User: What surface does this 65-residue minibinder cover on its target, P53 and DNA damage-regulated protein 1 from Mucorales?

Target: MSNNIANQIEQTLAAKEHLAEEILINKQAIIDYDRKRNSNREALSNLKNTKDKKSWTFFGDMFIKLPTEKTKALIEKDQKLLDEKVDESRDIMKQNAIAIQQMEGKNDVHGFSLKGLTATDLYNNTK

Starting binder: SMEEEILKILQNAVRNGVKKGMKEKIAKHLVKARVNSMVVEGKLTPENAEKVLKSMIKLVKEVSQ

Predicted complex (target, then binder):
Amino acid sequence: MSNNIANQIEQTLAAKEHLAEEILINKQAIIDYDRKRNSNREALSNLKNTKDKKSWTFFGDMFIKLPTEKTKALIEKDQKLLDEKVDESRDIMKQNAIAIQQMEGKNDVHGFSLKGLTATDLYNNTK
Amino acid sequence: SMEEEILKILQNAVRNGVKKGMKEKIAKHLVKARVNSMVVEGKLTPENAEKVLKSMIKLVKEVSQ
């Protein structure tokens, strides 16, 4: 009888820790995606103002010149992919935060706290 | 290490690009963009990316004199 309760507490703690780890991983991923999106935005701004027909691009471990319109198209495609990755990461964080809150209401008999998460992290992702 | 190999690749790319006429402002921009891409690709941690970027900006300034 008491072994079943202890097993349920251990399983609940492990599940909450996994969900929290995924939130932290995806929080960092969004920071990384946003940093890359900012770099792309700066690149597009510079290409908008240039008269040059060819623009420097990184390809094959080298910087080479490509037609400016092709460089713009590659960056715009990358922006669309990064937008999709941000949305995916936000959905994972939201789903995990909701799951943690449901576990807190159902199995929070010992007042456990999640390592590495703040109330702000959970609040922002449940909106 | 992977970070050392990445640094060698970027150093060679910058030296070759500047030799072929890539200007300092453009080189800084493209290096930053490439390092950020490597973080997204999982090739660098954010911590190592900051170290690589600082080293690369110093190199760009040196070779672009």
């Amino acid at each position: 009888m008491s072994n079943n309760i202890a097993n349920q507490i251990e399983q609940t703690l492990a599940a909450k820790e996994h969900l929290a780890e995924e939130i932290l991983i995806n929080k960092q991923a969004i920071i990384d995606y946003d940093r890359k999106r900012n770099s792309n935005r700066e690149a597009l701004s510079n290409l908008k103002n240039t008269k040059d027909k060819k623009s420097w691009t990184f390809f094959g471990d080298m910087f080479i010149k490509l037609p400016t319109e092709k460089t713009k198209a590659l960056i715009e495609k990358d922006q669309k992919l990064l937008d999709e990755k941000v949305d995916e990461s936000r959905d994972i964080m939201k789903q995990n935060a909701i799951a943690i809150q449901q576990m807190e209401g159902k199995n929070d008999v010992h007042g456990f706290s999640l390592k590495g998460l703040t109330a702000t992290d959970l609040y922002n992702n449940t909106k | 290490s992977m970070e050392e190999e990445i640094l060698k690749i970027l150093q060679n790319a910058v030296r070759n690009g500047v030799k072929k006429g890539m200007k300092e402002k453009i080189a800084k921009h493209l290096v930053k963009a490439r390092v950020n891409s490597m973080v997204v690709e999982g090739k660098l941690t954010p911590e190592n990316a900051e170290k690589v970027l600082k080293s690369m900006i110093k190199l760009v300034k040196e070779v672009s004199q």

Model: It covers a hydrophobic patch on the target's strands, formed by Trp56, Phe58, Met62 and Phe63, and a more polar helical face around target Asp32, Arg35, Lys36 and Ser39. All structures and binding effects here are computed from models, not measured.

User: Binder Met22 and Leu30 touch target Trp56 and Phe63, and binder Ile26 touches that same tryptophan. Is Met22→Phe with Ile26→Val and Leu30→Val a gain-of-affinity combination?

Model: No, predicted affinity falls sharply, and no reliable pose emerges. Shortening two side chains while enlarging a third may spoil the fit against the aromatic patch, though their effects cannot be separated.

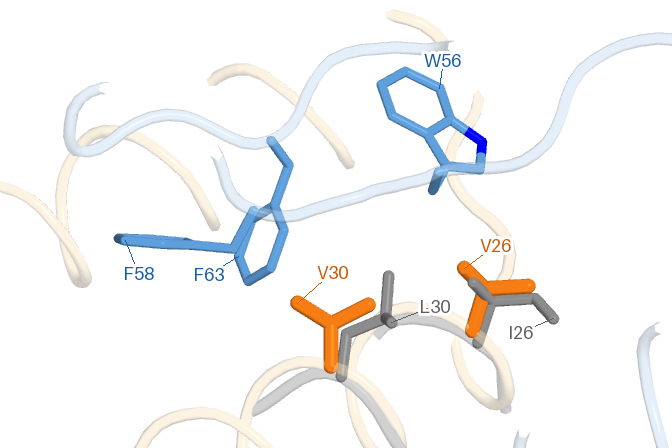
Leu30→Val and Ile26→Val are overlaid on the earlier pose near target Trp56 and Phe63, with old side chains gray, new ones orange and target residues blue. Each close-up shows one of several predicted models, with close polar atoms joined by dashes; the text goes by what most predictions agree on, which may be fewer bonds.

User: Binder Arg34 rests against target Phe58. Does the Arg34→Met mutant lose affinity?

Model: Yes, predicted affinity drops. Methionine reaches target Phe58 and Phe63, but binder Val31 loses its contact with the latter, so the new packing may come at a neighbor's expense.

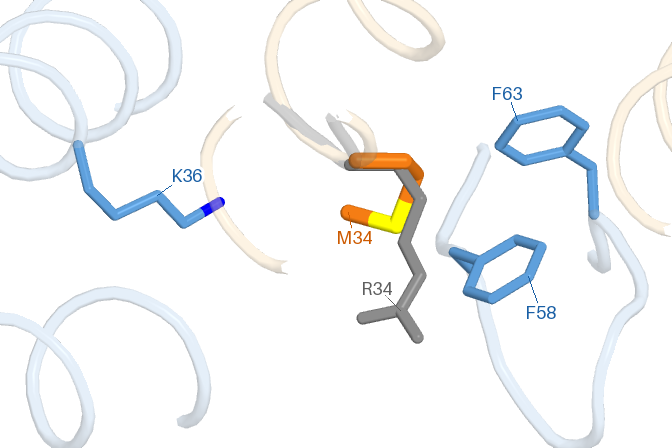
Arg34→Met is shown with target Lys36, Phe58 and Phe63.

User: Binder Leu30 meets target Trp56 and Phe63, while binder Val39 meets target Asp32. Does Leu30→Lys with Val39→Leu improve recognition?

Model: No, modelled recognition is much worse, with no dependable binding arrangement. Burying a charge against aromatic rings is a plausible cause, although Val39→Leu may contribute.

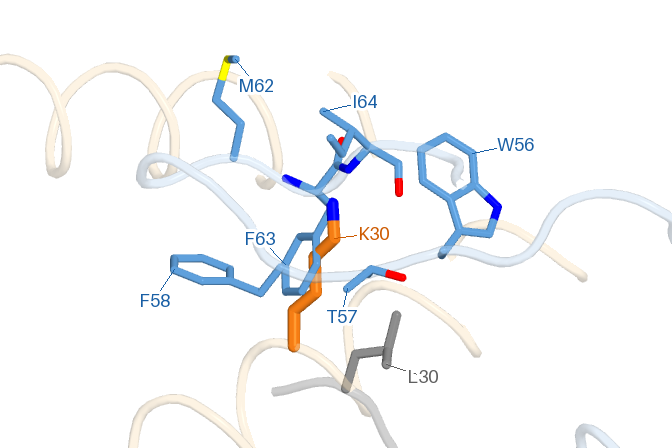
Leu30→Lys is overlaid on the earlier pose near target Trp56, Phe58 and Phe63.

User: Binder Ala13 touches target Met62 and Phe63, binder Ile26 touches target Trp56, and binder Ala33 grazes target Lys36. Do Ala13→Val, Ile26→Arg and Ala33→Tyr together raise affinity?

Model: No, they greatly reduce predicted affinity and leave the binder's placement uncertain. All three add bulk and one adds charge, so crowding or charge burial could be responsible.

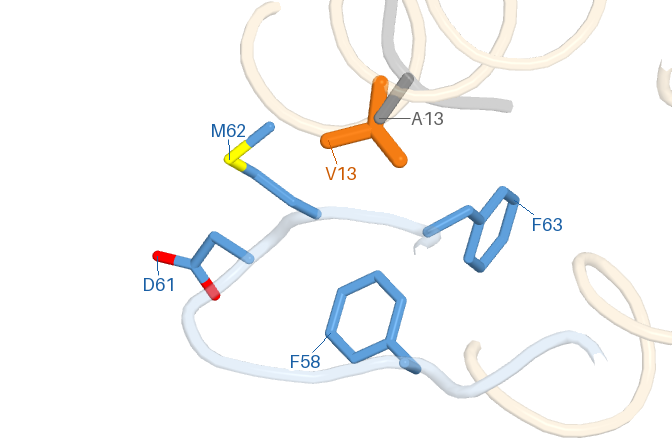
Ala13→Val is shown with target Met62 and Phe63.

User: Binder Arg34 contacts target Phe58, and binder Ser37 hydrogen-bonds to target Lys36. Does the mutant with Arg34→Ile and Ser37→Ile lose affinity?

Model: Yes, the predicted loss is large, and no convincing complex forms. Isoleucine cannot replace serine's side-chain hydrogen bond, and its branched shape may fit poorly at either site.

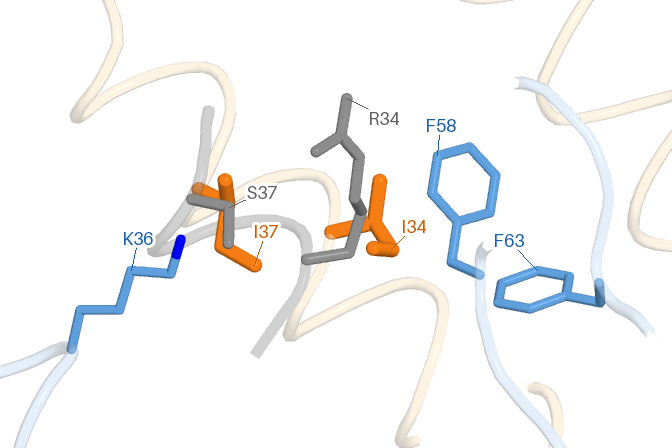
Arg34→Ile and Ser37→Ile are shown with target Lys36, Phe58 and Phe63.

User: One turn beyond Arg34 and its contact with target Phe58, binder Met38 has no steady partner. Does Arg34→Gln with Met38→Tyr confer improved recognition?

Model: Yes, predicted recognition improves greatly, and this replaces the start as the best design so far. Glutamine keeps the contact, while tyrosine brushes target Phe58 and Asp61. Removing a charge beside the hydrophobic patch may help, but these modest contact changes explain little, and neither mutation can take sole credit.

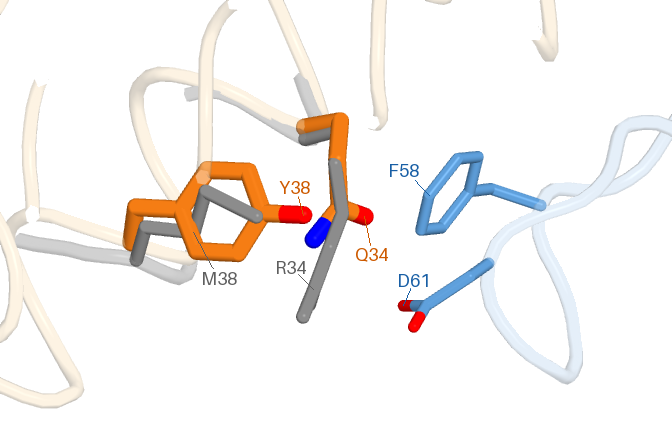
Arg34→Gln and Met38→Tyr are shown with target Phe58 and Asp61.

User: In that design, binder Asn36 lies against target Arg35 and Lys36 and hydrogen-bonds to target Ser39. Is Asn36→Gln a gain-of-affinity substitution?

Model: Yes, computed affinity improves, and the mutation is kept. The longer amide retains the bond to target Ser39 but loses the packing, so the contacts do not explain the gain.

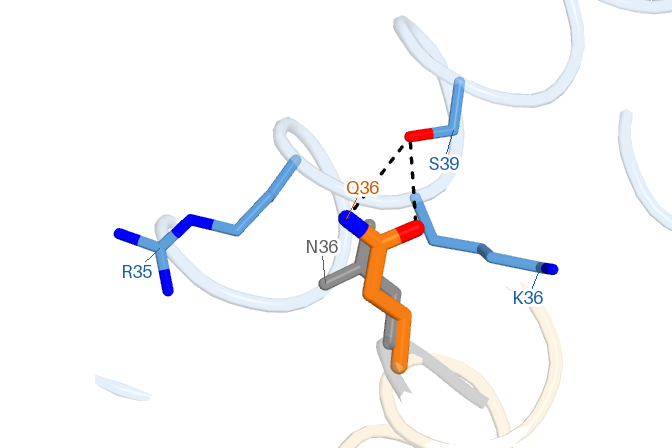
Asn36→Gln is shown with target Arg35, Lys36 and Ser39.

User: On the binder's first helix, Leu10 contacts target Phe58, and Ala13 contacts target Met62 and Phe63. Does Leu10→Lys with Ala13→Ile cost affinity?

Model: Yes, a great deal in the prediction, and the binder has no trustworthy pose. Lysine brings charge to a nonpolar contact, and isoleucine may overfill alanine's space.

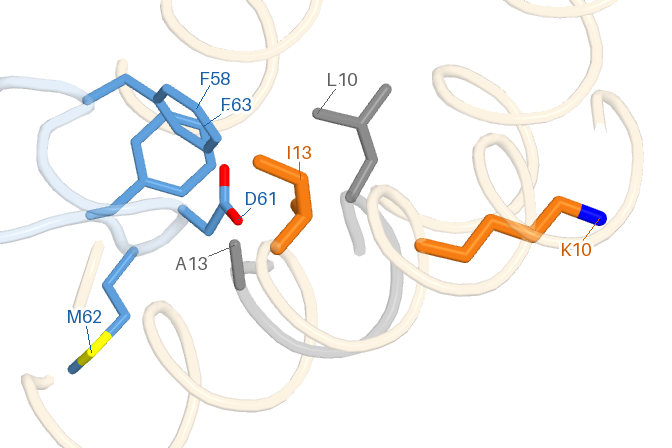
Ala13→Ile and Leu10→Lys are overlaid on the earlier pose near target Phe58, Met62 and Phe63.

User: On the binder's second helix, His29 has no steady contact, Ala33 bonds through its backbone to target Lys36, and Tyr38 grazes target Phe58 and Asp61. Do His29→Ile, Ala33→Asn and Tyr38→Phe improve recognition?

Model: Yes, modelled recognition improves, and all three join the best design so far. Isoleucine lies against target Glu42, Ala43 and Asn46, asparagine hydrogen-bonds to target Lys36, Ser39 and Asn40, and phenylalanine has no steady partner.

Binder Lys32 also gains a salt bridge with target Glu42. Binder Gln36 trades its bond to target Ser39 for one to the backbone of target Asp32, and now touches target Arg35. Broader engagement of the target's helix probably explains the combined gain.

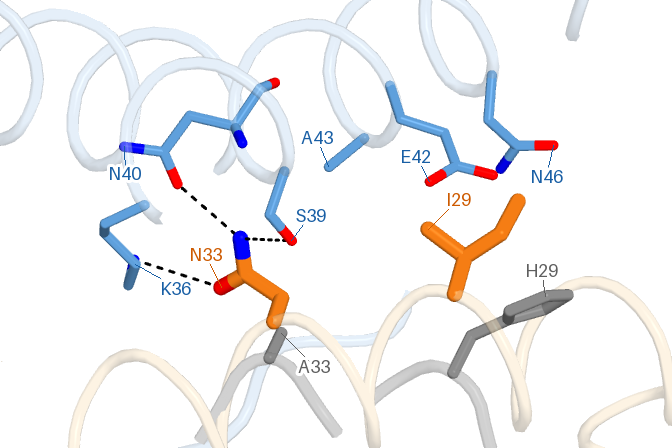
Ala33→Asn and His29→Ile are shown with target Lys36, Ser39, Asn40, Glu42, Ala43 and Asn46.

User: Binder Gln36 now makes that backbone bond and touches target Arg35 and Lys36. Does Gln36→Asp raise affinity?

Model: No, predicted affinity is essentially unchanged, so glutamine stays. Aspartate touches both basic residues and bonds to target Ser39, perhaps exchanging one useful hydrogen bond for another.

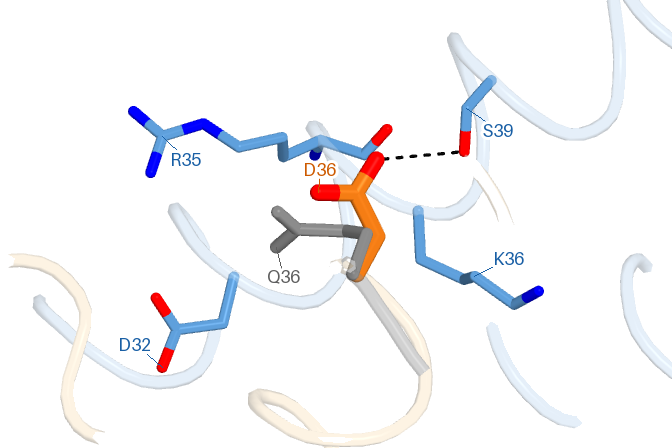
Gln36→Asp is shown with target Asp32, Arg35, Lys36 and Ser39.

User: Binder Gln36 has those same contacts, while Glu62 on the binder's third helix has no steady ones. Does the mutant with Gln36→Asn and Glu62→Lys lose affinity?

Model: No, predicted affinity is preserved, though neither mutation is adopted. Asparagine bonds to target Ser39 and the backbone of target Arg35, which may compensate for glutamine's lost bond. The new lysine finds no steady partner.

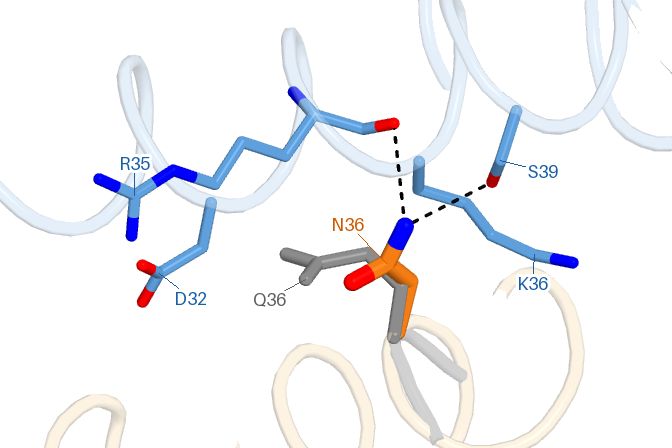
Gln36→Asn is shown with target Asp32, Arg35, Lys36 and Ser39.

User: Binder Leu30 touches target Trp56 and Phe63, binder Val31 touches target Phe63, and binder Gln36 bonds to target Asp32. Do Leu30→Phe, Val31→Ser and Gln36→Leu confer improved recognition?

Model: No, computed recognition is about the same, and none is kept. Phenylalanine meets target Ala43, Leu47 and Phe63, serine only grazes target Phe63, and leucine rests against target Arg35 and Lys36. New packing may offset the loss of both glutamine's hydrogen bond and binder Lys32's salt bridge.

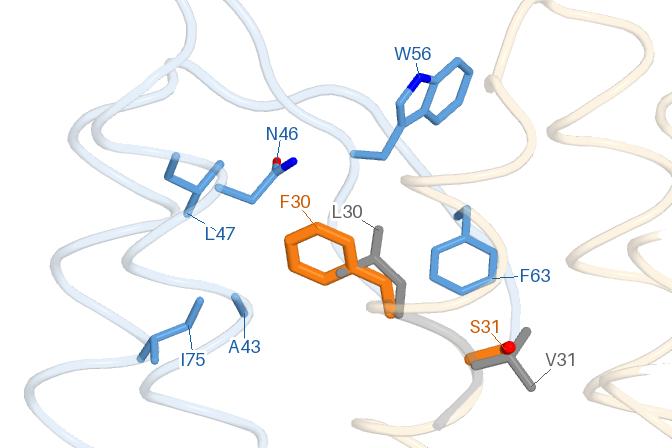
Leu30→Phe and Val31→Ser are shown with target Ala43, Leu47, Trp56 and Phe63.

User: Binder Val31, Lys32 and Gln34 contact target Phe63, Glu42 and Phe58, respectively. Is Val31→Trp with Lys32→His and Gln34→Leu a gain-of-affinity combination?

Model: No, predicted affinity falls steeply, leaving no reliable pose. Tryptophan may crowd the aromatic patch, and mostly neutral histidine is a poor salt-bridge partner, but no single cause is isolated.

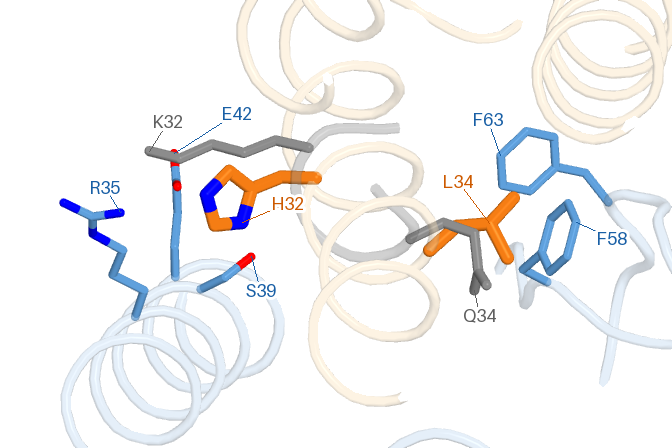
Lys32→His and Gln34→Leu are overlaid on the earlier pose near target Glu42, Phe58 and Phe63.

User: Binder Asn12 has no steady contact, while binder Gln36 meets target Asp32, Arg35 and Lys36. Does the mutant with Asn12→Asp and Gln36→Asp lose affinity?

Model: No, modelled affinity holds, and the best design so far stands. Binder Asp12 remains unengaged, and Asp36 again bonds to target Ser39. The salt bridge and some packing disappear, possibly balanced by gains such as binder Lys20 meeting target Trp56.

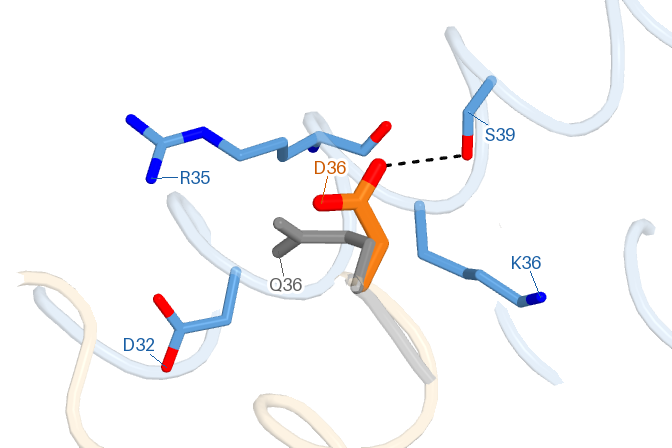
Gln36→Asp is shown beside target Asp32, Arg35, Lys36 and Ser39.

User: Binder Val14 only brushes target Phe63. Does Val14→Glu improve recognition?

Model: No, predicted recognition worsens greatly, with no credible placement. So light a contact hardly explains this, but glutamate may bring charge too near the hydrophobic patch or disturb the binder's own fold.

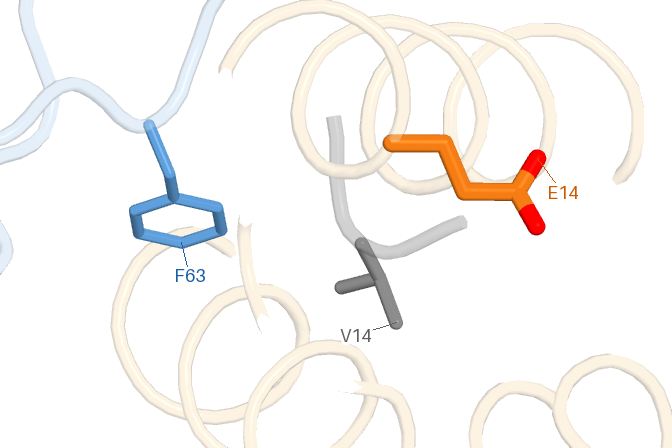
Val14→Glu is overlaid on the earlier pose near target Phe63.

User: Val60, on the binder's third helix, has no steady target contact. Is Val60→Ala a gain-of-affinity substitution?

Model: No, expected affinity is about the same, so valine stays. Alanine makes no steady contact either, and its distance from the target probably explains the tolerance.

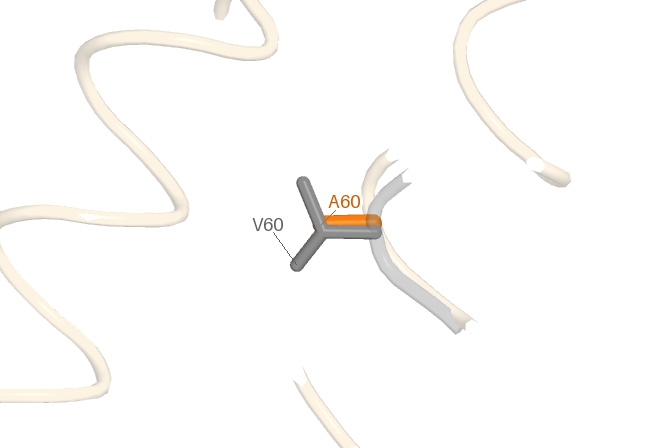
Val60→Ala is shown with no target residue near enough to draw.

User: Which design is best overall?

Model: The one carrying His29→Ile, Ala33→Asn, Arg34→Gln, Asn36→Gln and Met38→Phe. It is predicted to bind far better than the start, with a confidently modelled interface.

Final binder: SMEEEILKILQNAVRNGVKKGMKEKIAKILVKNQVQSFVVEGKLTPENAEKVLKSMIKLVKEVSQ

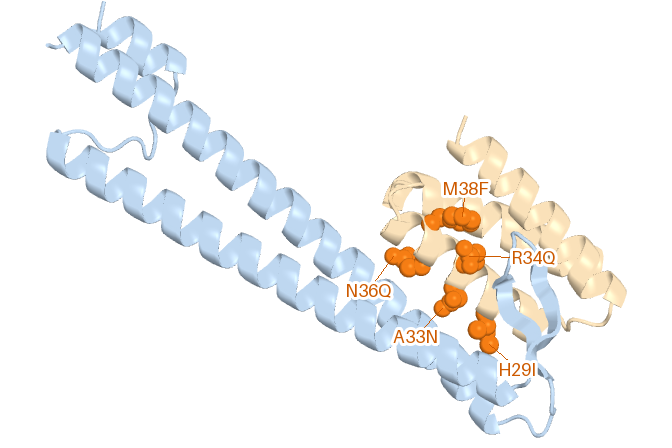
The whole final complex shows the target in pale blue and the binder in pale orange, with side chains that differ from the start as orange spheres.

User: What does this target want from a binder?

Model: The predictions favor nonpolar side chains over the target's strands: binder Leu10, a small Ala13, Met22, Ile26, Leu30 and Val31. Beside them, they favor neutral Gln34, though its benefit appears only together with a change at position 38.

Along the target's helix, they favor packing from binder Ile29, Val39 and Val40 around hydrogen bonds from Asn33 and Ser37. Binder position 36 initially prefers glutamine to asparagine but accepts several side chains in the later design, and binder Lys32's salt bridge seems dispensable.

They disfavor glutamate at binder position 14 and methionine at 34. With less certainty, because those mutations come in groups, they also argue against charge at binder positions 10, 26 and 30, extra bulk at 13 and 31, and giving up the hydrogen bond at 37.